A nanobody against a helical site on Pseudomonas LprI-domain protein

A lone tyrosine marked the target site, a helical surface where alanines and larger hydrophobic side chains lay among polar and charged ones. The target was a lysozyme inhibitor LprI N-terminal domain-containing protein from Pseudomonas, and the binder was a nanobody of 114 residues. All structures and binding effects described here were computed, and only experiment could confirm them.

The target sequence was: MRYEAAPANAAAHASPESAQPESETDLNQNRAEQCRKELDVLKVYNKASYVKYEAEYQAIAAKTAKYMEIKDSLGSDLNYMVMPAYQFQIREFCFRVKTRLSELVLRQAK

The starting nanobody was: DVQLQESGGGLVQAGGSLRLSCAASGSISSFYAVGWWRQAPGKEREFVARINSQGYTELADSVKGRFTISIDSAENTLALQMNRLKPEDTAVYYCFAQDFYPYWGQGTQVTVSS

Predicted complex (target, then binder):
């Protein structure tokens, strides 16, 4: 199954200095990438937090992988309700990782 | 932005072997899962092989015993070793990575002549 391929070269037609993401898919992918980086850095600061959030990451990724496999078989009404729920879960999880990492980083900087 | 680049495709005689590689811009071992799918002309994309972050592998029944999937952490690449190739294995092979979202490579052609 294929997640919608971004038309990755659309913005490149204009200027490489553009700060705007090319699509909502690109924005979500960038957030997920940053989230993974922050989760990995958390391991350096606090092993217990890393273990907890890594387990949550695995659980969420398993759910989204299953959804991504079947979403093209679902109708637009179901996808309209379900896709935002997964995006919120991902966003909320990544915010918690960022918050925890920020607390630890700031503690050491003070 | 995750980028995946396949290599190693080509033309091979039936019974032969090929090794596909996929290079990733990020750490390949950090994804929830990485793997390979293939698509023959006029057919739907078909699962081939997957390895998850815990090291568990899954292969499609049609390739079990002939294909092996592996990660080379030192080179940061995903590999697919394809042995005893058949004409039915002829397809474009796509590297695939999954975190919360799927990412696809551009594909590499594998052609198995009889």
């Amino acid at each position: 199954m294929r997640y919608e391929a971004a038309p990755a070269n659309a913005a490149a037609h204009a200027s490489p200095e553009s700060a705007q993401p090319e699509s909502e898919t690109d924005l979500n992918q960038n957030r997920a990438e940053q989230c993974r980086k922050e989760l990995d850095v958390l391991k350096v600061y606090n092993k217990a937090s890393y273990v907890k959030y890594e387990a949550e990451y695995q659980a969420i990724a398993a759910k989204t992988a299953k959804y991504m496999e079947i979403k093209d078989s679902l109708g637009s009404d179901l996808n309209y309700m379900v896709m935002p729920a997964y995006q919120f879960q991902i966003r909320e999880f990544c915010f918690r990782v960022k918050t925890r990492l920020s607390e630890l980083v700031l503690r050491q900087a003070k | 932005d995750v980028q995946l680049q396949e290599s190693g495709g080509g033309l091979v005689q039936a019974g032969g072997s090929l090794r596909l590689s996929c290079a990733a811009s990020g750490s390949i071992s950090s994804f929830y899962a990485v793997g390979w799918w293939r698509q023959a002309p006029g057919k739907e994309r078909e699962f081939v092989a997957r390895i998850n972050s815990q090291g568990y592998t899954e292969l499609a029944d049609s390739v079990k015993g002939r294909f092996t999937i592996s990660i080379d952490s030192a080179e940061n690449t995903l590999a697919l070793q394809m042995n005893r190739l058949k004409p039915e294995d002829t397809a474009v092979y796509y590297c695939f990575a999954q975190d919360f979202y799927p990412y696809w490579g551009q594909g590499t052609q594998v052609t198995v002549s009889s």

Numbering ran sequentially along each chain, not by an antibody scheme. Each trial mutated the parent, meaning the best binder so far, and was compared with it. Mutations were carried forward only where stated.

Trial 1 introduced D99N/F100L in CDR3. D99 had only grazed the target, while F100 lay against target Y57, I60, A61, I90 and F93 and hydrogen-bonded to T64 through its backbone. The pair was flagged for a predicted loss of affinity. Leucine kept those partners, but the binder shifted, losing contacts with target Q29, R36 and Q58. The smaller side chain may have filled this hydrophobic patch less well.

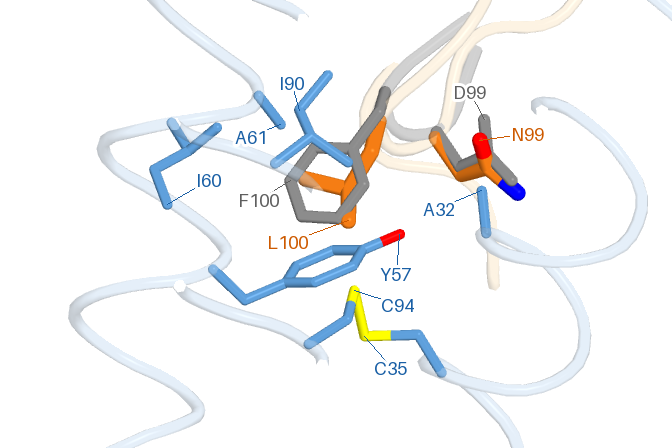
D99N/F100L near target Y57, I60 and I90, with old side chains in gray, new ones in orange and target residues in blue. These views use one predicted model apiece and draw its polar contacts as dashes; some don't hold up in repeat predictions, and the text doesn't count them.

Trial 2 made Y32A in CDR1, where the tyrosine had covered target A61, A62 and A65. The mutation rendered the nanobody a far weaker predicted binder. No reliable complex emerged, suggesting that this shallow, alanine-rich surface needed a broad side chain from the binder.

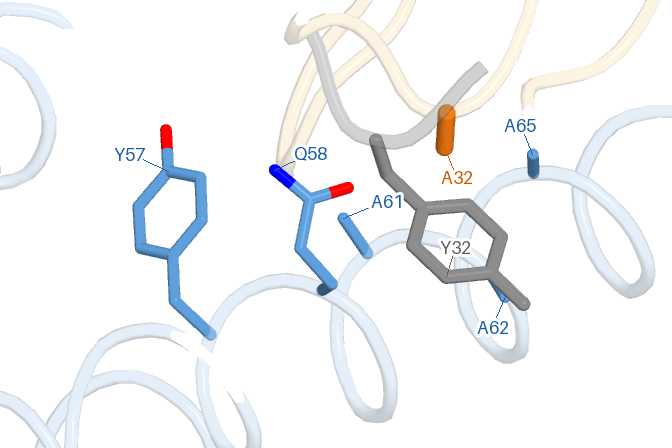
Y32A beside target A61, A62 and A65.

Trial 3 tested Y101D/Y103K in CDR3. Y101 had touched target N28, Q29, A32, M68 and I90, and Y103 had rested on Q29. In this binder, the pair sharply reduced predicted binding. The variant could not be placed with confidence, perhaps because charged groups were costly to bury where rings had been.

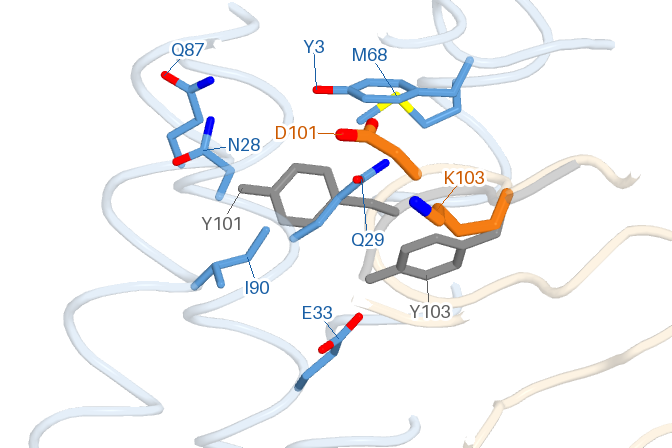
Y101D/Y103K laid onto the parent's pose, near target Q29, M68 and I90.

Trial 4 made Y103D alone, replacing the ring that lay on target Q29. A large loss of affinity was predicted, and the binding mode was uncertain. Aspartate offered little surface for packing and may also have been repelled by target E33.

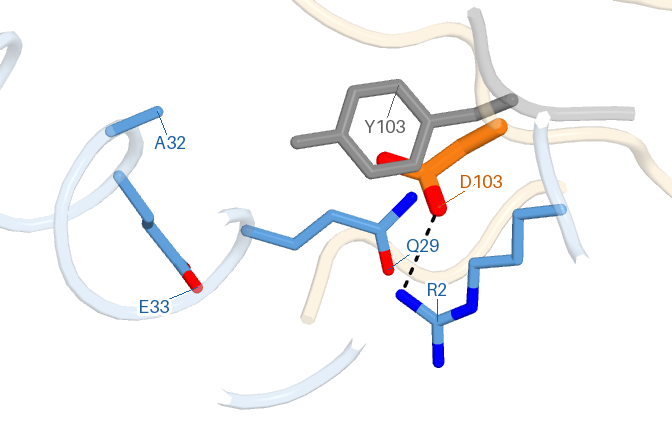
Y103D beside target Q29, A32 and E33.

Trial 5 combined R50S/Y103I, changing a CDR2 arginine that had brushed target E69 and the same tyrosine on Q29. The pair rendered modelled binding far weaker, with no dependable pose. A branched aliphatic side chain may have been a poor substitute for the ring, although removing the arginine could also have contributed.

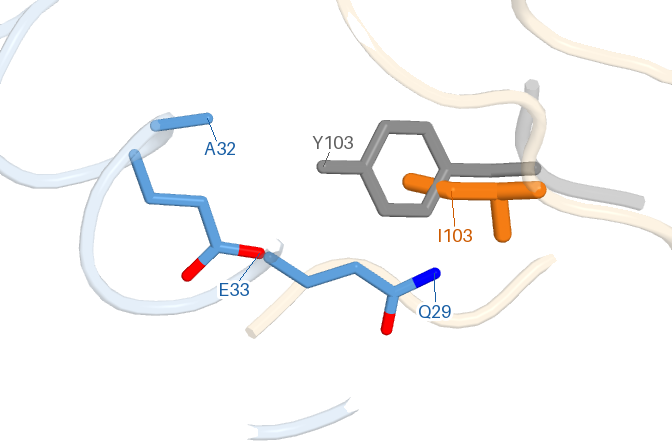
Y103I beside target Q29, A32 and E33.

Trial 6 introduced Y32W/S53A. Y32 had covered the three target alanines, and S53 in CDR2 had hydrogen-bonded to target Q58. In this binder, the pair greatly reduced computed binding. No trustworthy structure resulted, so an oversized ring and a missing hydrogen bond both remained possible causes.

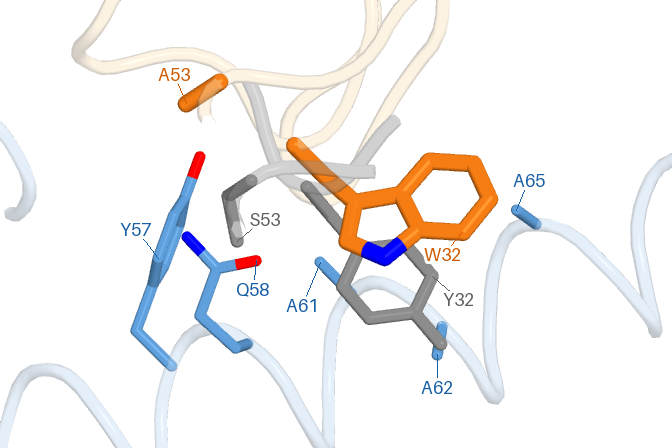
Y32W/S53A near target Q58, A61, A62 and A65.

Trial 7 made S30R in CDR1, where serine had leaned against target R36. It was flagged for a predicted affinity gain and carried forward. Arginine retained that contact, and binder D1 no longer lay close to the like charge of target E33. A better local charge balance was a plausible explanation.

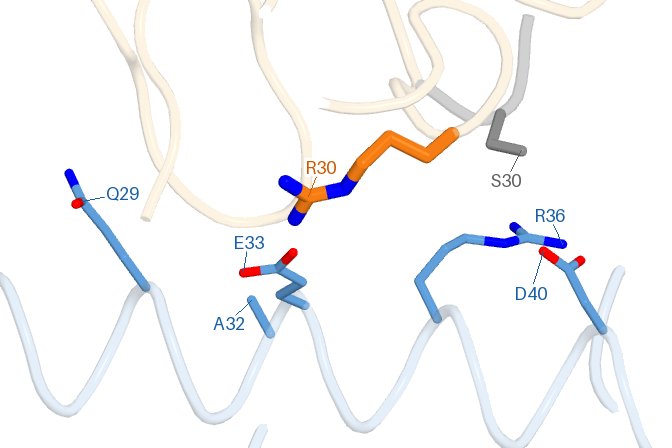
S30R among target E33, R36 and D40.

Trial 8 tested Y56N/P102F on the S30R parent. Y56 had no persistent target contact, and P102 had rested on target M68. The pair left predicted binding about as strong as before. Phenylalanine reached target A65 as well as M68, and in the shifted pose binder Q98 bonded to the backbone of target A61 while Y32 lost A65. Gains and losses may have cancelled.

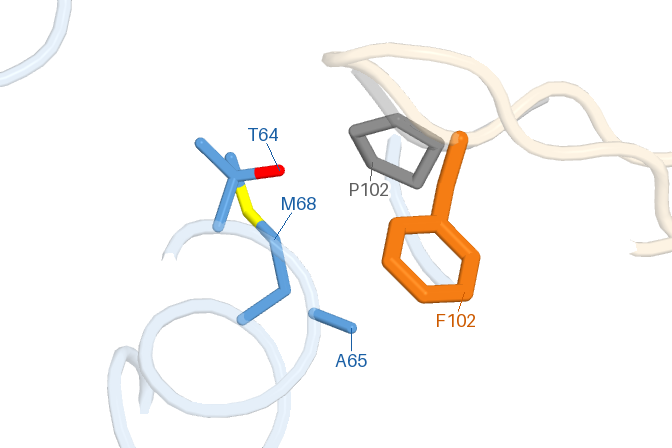
P102F beside target T64, A65 and M68.

Trial 9 introduced F100K/Y101I. F100 had occupied the hydrophobic patch, and Y101 in this parent had touched target N28, A32 and I90. Together the mutations severely reduced predicted binding. The complex was poorly defined, possibly because the patch could not accommodate a charge, though the tyrosine ring was lost too.

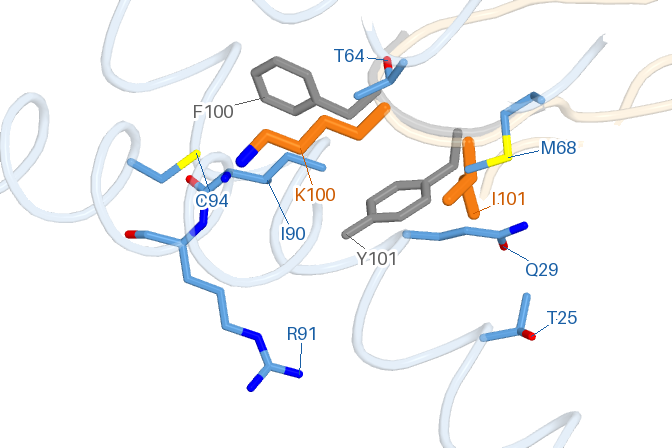
F100K/Y101I laid onto the parent's pose, near target T64, M68 and I90.

Trial 10 made D99M/Y101I, replacing that same tyrosine and an aspartate that had skimmed target A32, Y57, A61 and T64. The prediction flagged a large affinity loss. Methionine met target A32 and E33 and bonded to Y57 through its backbone, while isoleucine touched T64 and I90 but not N28 or A32. The binder moved, and its new contacts apparently failed to compensate for those lost.

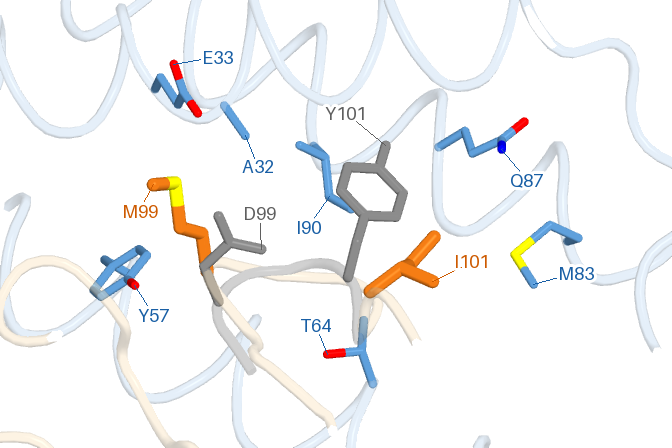
D99M/Y101I near target A32, E33, Y57, T64 and I90.

Trial 11 tested Y32H at the ring covering target A61, A62 and A65. It rendered the nanobody a weaker predicted binder. Histidine kept A61 and A62 only, and the pose changed, breaking the bond from binder S53 to target Q58 while forming others to E33 and Y57. A smaller, more polar ring probably suited the alanine methyl groups less well.

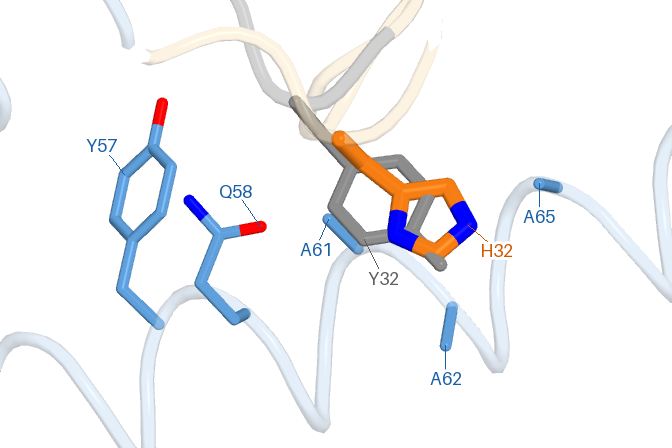
Y32H beside target Q58, A61, A62 and A65.

Trial 12 combined Y32E/D99S, changing the ring over the alanines and the loosely engaged aspartate. In this binder, the pair greatly reduced modelled binding. Glutamate missed target A65, serine made only marginal contact, and the displaced binder lost its bond to Q58 and its proline contact with M68. A carboxylate was likely a poor match for the nonpolar surface.

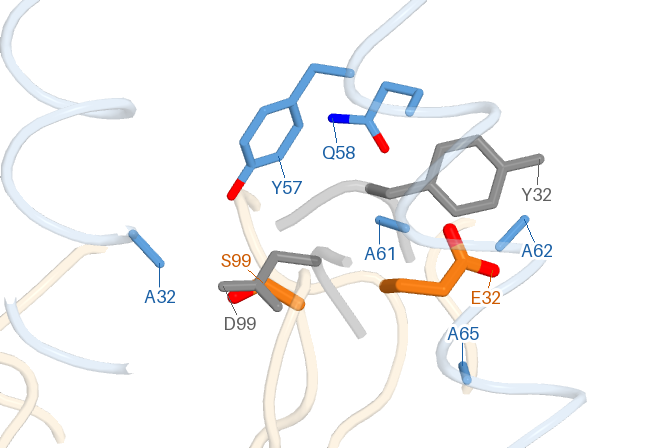
Y32E/D99S near target Y57, A61, A62 and A65.

Trial 13 introduced Q54H/F100Y. Q54 had made no lasting target contact, whereas F100 had filled the hydrophobic patch. The pair was flagged for a large predicted loss of affinity, and no convincing pose was found. The patch may have lacked room or a partner for the added hydroxyl, although Q54H was not tested separately.

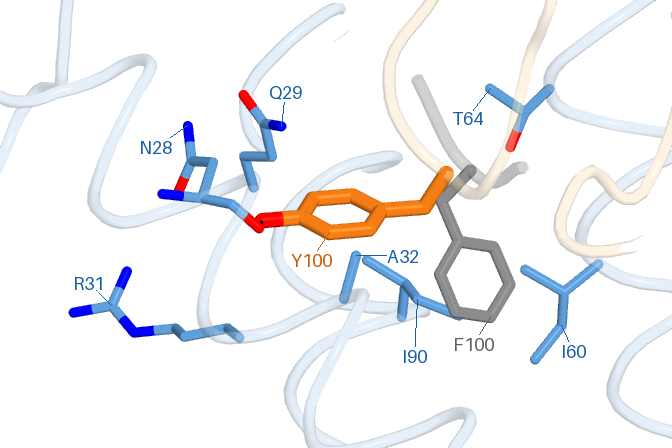
F100Y among target A32, I60, T64 and I90.

Trial 14 made Y32F/S53T, at the residues that covered the target alanines and bonded to Q58. The pair rendered predicted binding neither appreciably stronger nor weaker. Phenylalanine covered all three alanines and threonine preserved the hydrogen bond, suggesting that the ring of Y32 mattered more than its hydroxyl.

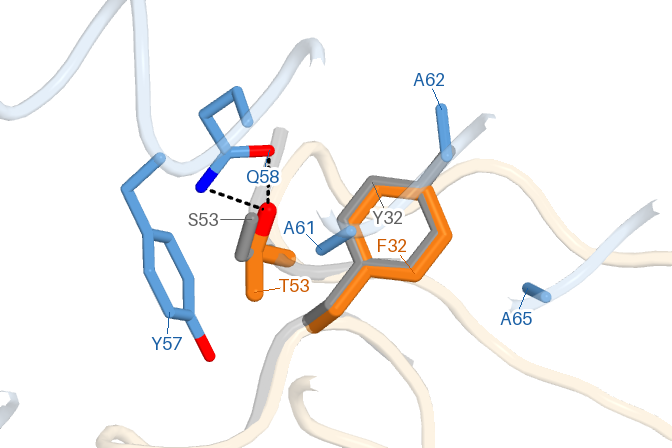
Y32F/S53T near target Q58, A61, A62 and A65.

Trial 15 tested Y32I/S53W at the same two contacts. In this binder, the pair sharply reduced computed binding. The pose shifted, with isoleucine against target Q58, A61 and A62 and tryptophan scarcely reaching Q58. Losing the flat ring, the hydrogen bond or both could have been responsible.

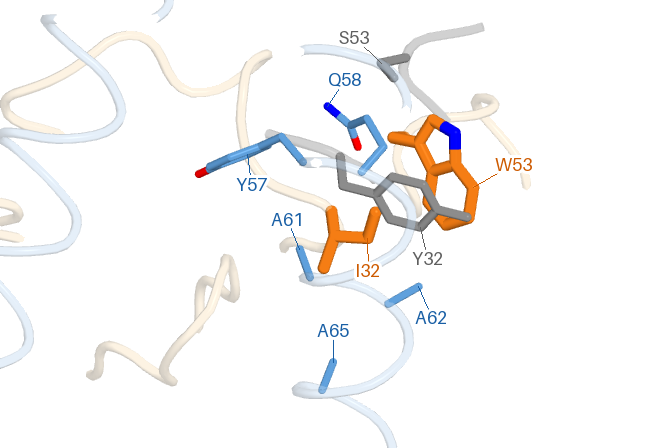
Y32I/S53W near target Y57, Q58, A61 and A62.

Trial 16 introduced Q98Y/D99N in CDR3, where Q98 had rested on target A65 and D99 had made only glancing contacts. An affinity gain was predicted, and both mutations joined S30R in the parent. Tyrosine lay against target A61, T64, A65 and M68 and hydrogen-bonded to T64 and A65. Asparagine bonded to target Y57 and the backbone of A32. These additions seemingly outweighed the loss of the Y32 contact with target A65 and of the F100 backbone bond to T64, but neither mutation could be credited alone.

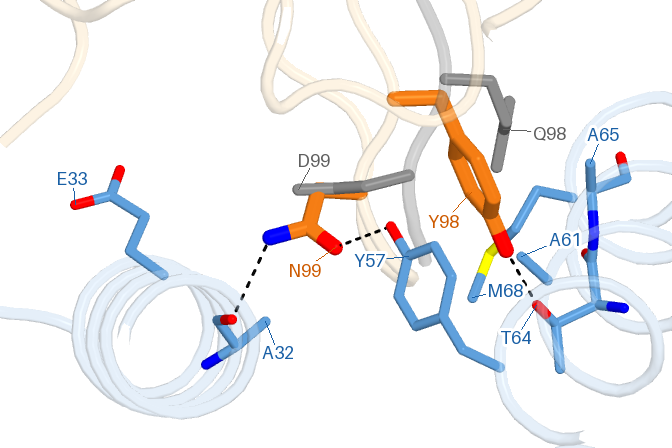
Q98Y/D99N among target A32, Y57, T64, A65 and M68.

Trial 17 made A33Q/Y98N. Binder A33 in CDR1 had no steady partner, while Y98 held the contacts just described. The pair rendered the nanobody a stronger predicted binder and was carried forward. Both new residues merely brushed target A65, so their own contacts did not explain the result. The benefit may have been indirect, since binder R30 exchanged a salt bridge with target D40 for one with E33, D1 no longer lay near that glutamate, and Y32 regained target A65.

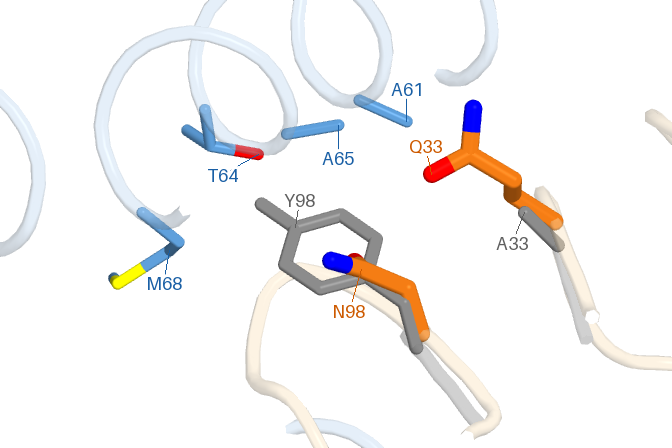
A33Q/Y98N near target A61, T64, A65 and M68.

Trial 18 tested F100I/Y103F. F100 had touched target A32 as well as the hydrophobic patch, and Y103 had rested on target Q29, bonding to its backbone and to E33. In this binder, the pair greatly reduced predicted binding. Isoleucine restored the backbone bond to target T64 but missed A61 and F93, while phenylalanine touched Q29 and E33 without either hydrogen bond. Binder R30 also returned to target D40. Poorer filling and lost polar contacts may both have contributed.

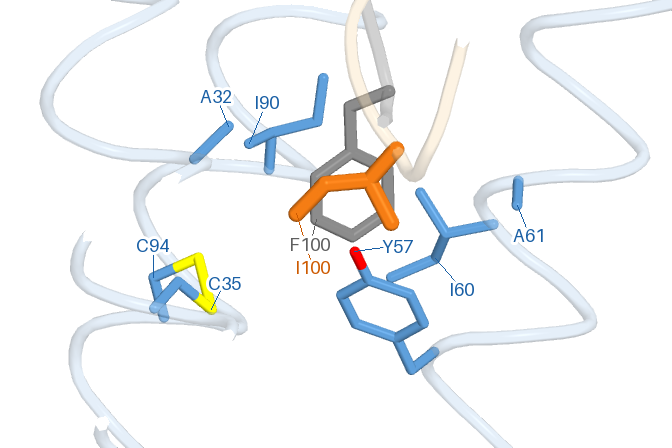
F100I among target A32, Y57, I60, A61 and I90.

Trial 19 made S53N at the serine bonded to target Q58. It was flagged as roughly neutral for predicted affinity. Asparagine kept the hydrogen bond, which probably sufficed, although binder R30 lost its contact with target R36.

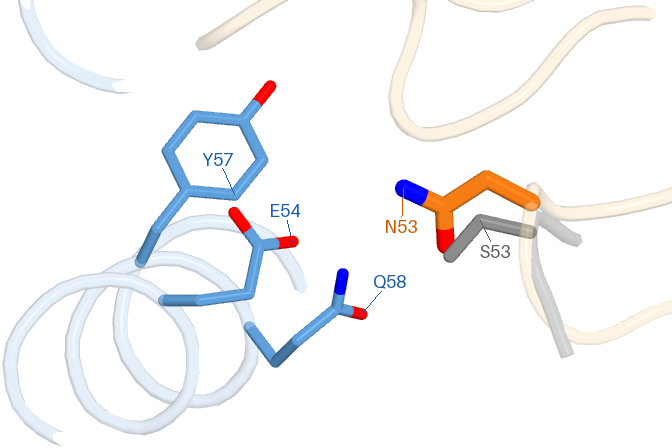
S53N beside target E54, Y57 and Q58.

The best design overall came from trial 17 and differed from the start by S30R/A33Q/Q98N/D99N. It was predicted to bind far better than the starting nanobody, with a confidently modelled interface.

Its sequence was: DVQLQESGGGLVQAGGSLRLSCAASGSISRFYQVGWWRQAPGKEREFVARINSQGYTELADSVKGRFTISIDSAENTLALQMNRLKPEDTAVYYCFANNFYPYWGQGTQVTVSS

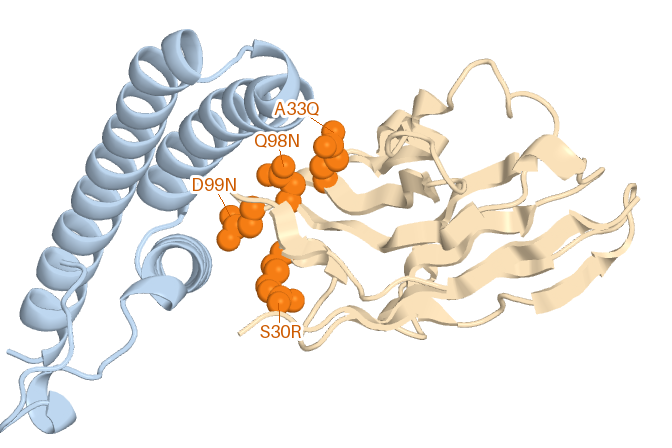
The final complex, with the target in pale blue, the binder in pale orange and side chains that differ from the start as orange spheres.

Taken together, the predictions favored an interface carried by aromatic binder residues. Phenylalanine at 100 suited the patch around target Y57, I60, I90 and F93, tyrosines at 101 and 103 suited the surface around Q29, and tyrosine or phenylalanine at 32 covered the target alanines. Around this core they favored arginine at 30 near target E33 and a small hydrogen-bonding residue at 53 facing Q58. Asparagine at 99, bonded to target A32 and Y57, and the combination of glutamine at 33 with asparagine at 98 were supported only by paired mutations. The predictions argued against small or polar replacements at 32 and aspartate at 103. Less directly, through double mutants, they also argued against tryptophan at 32 or 53, tyrosine at 100, and charged or aliphatic side chains in place of the core rings.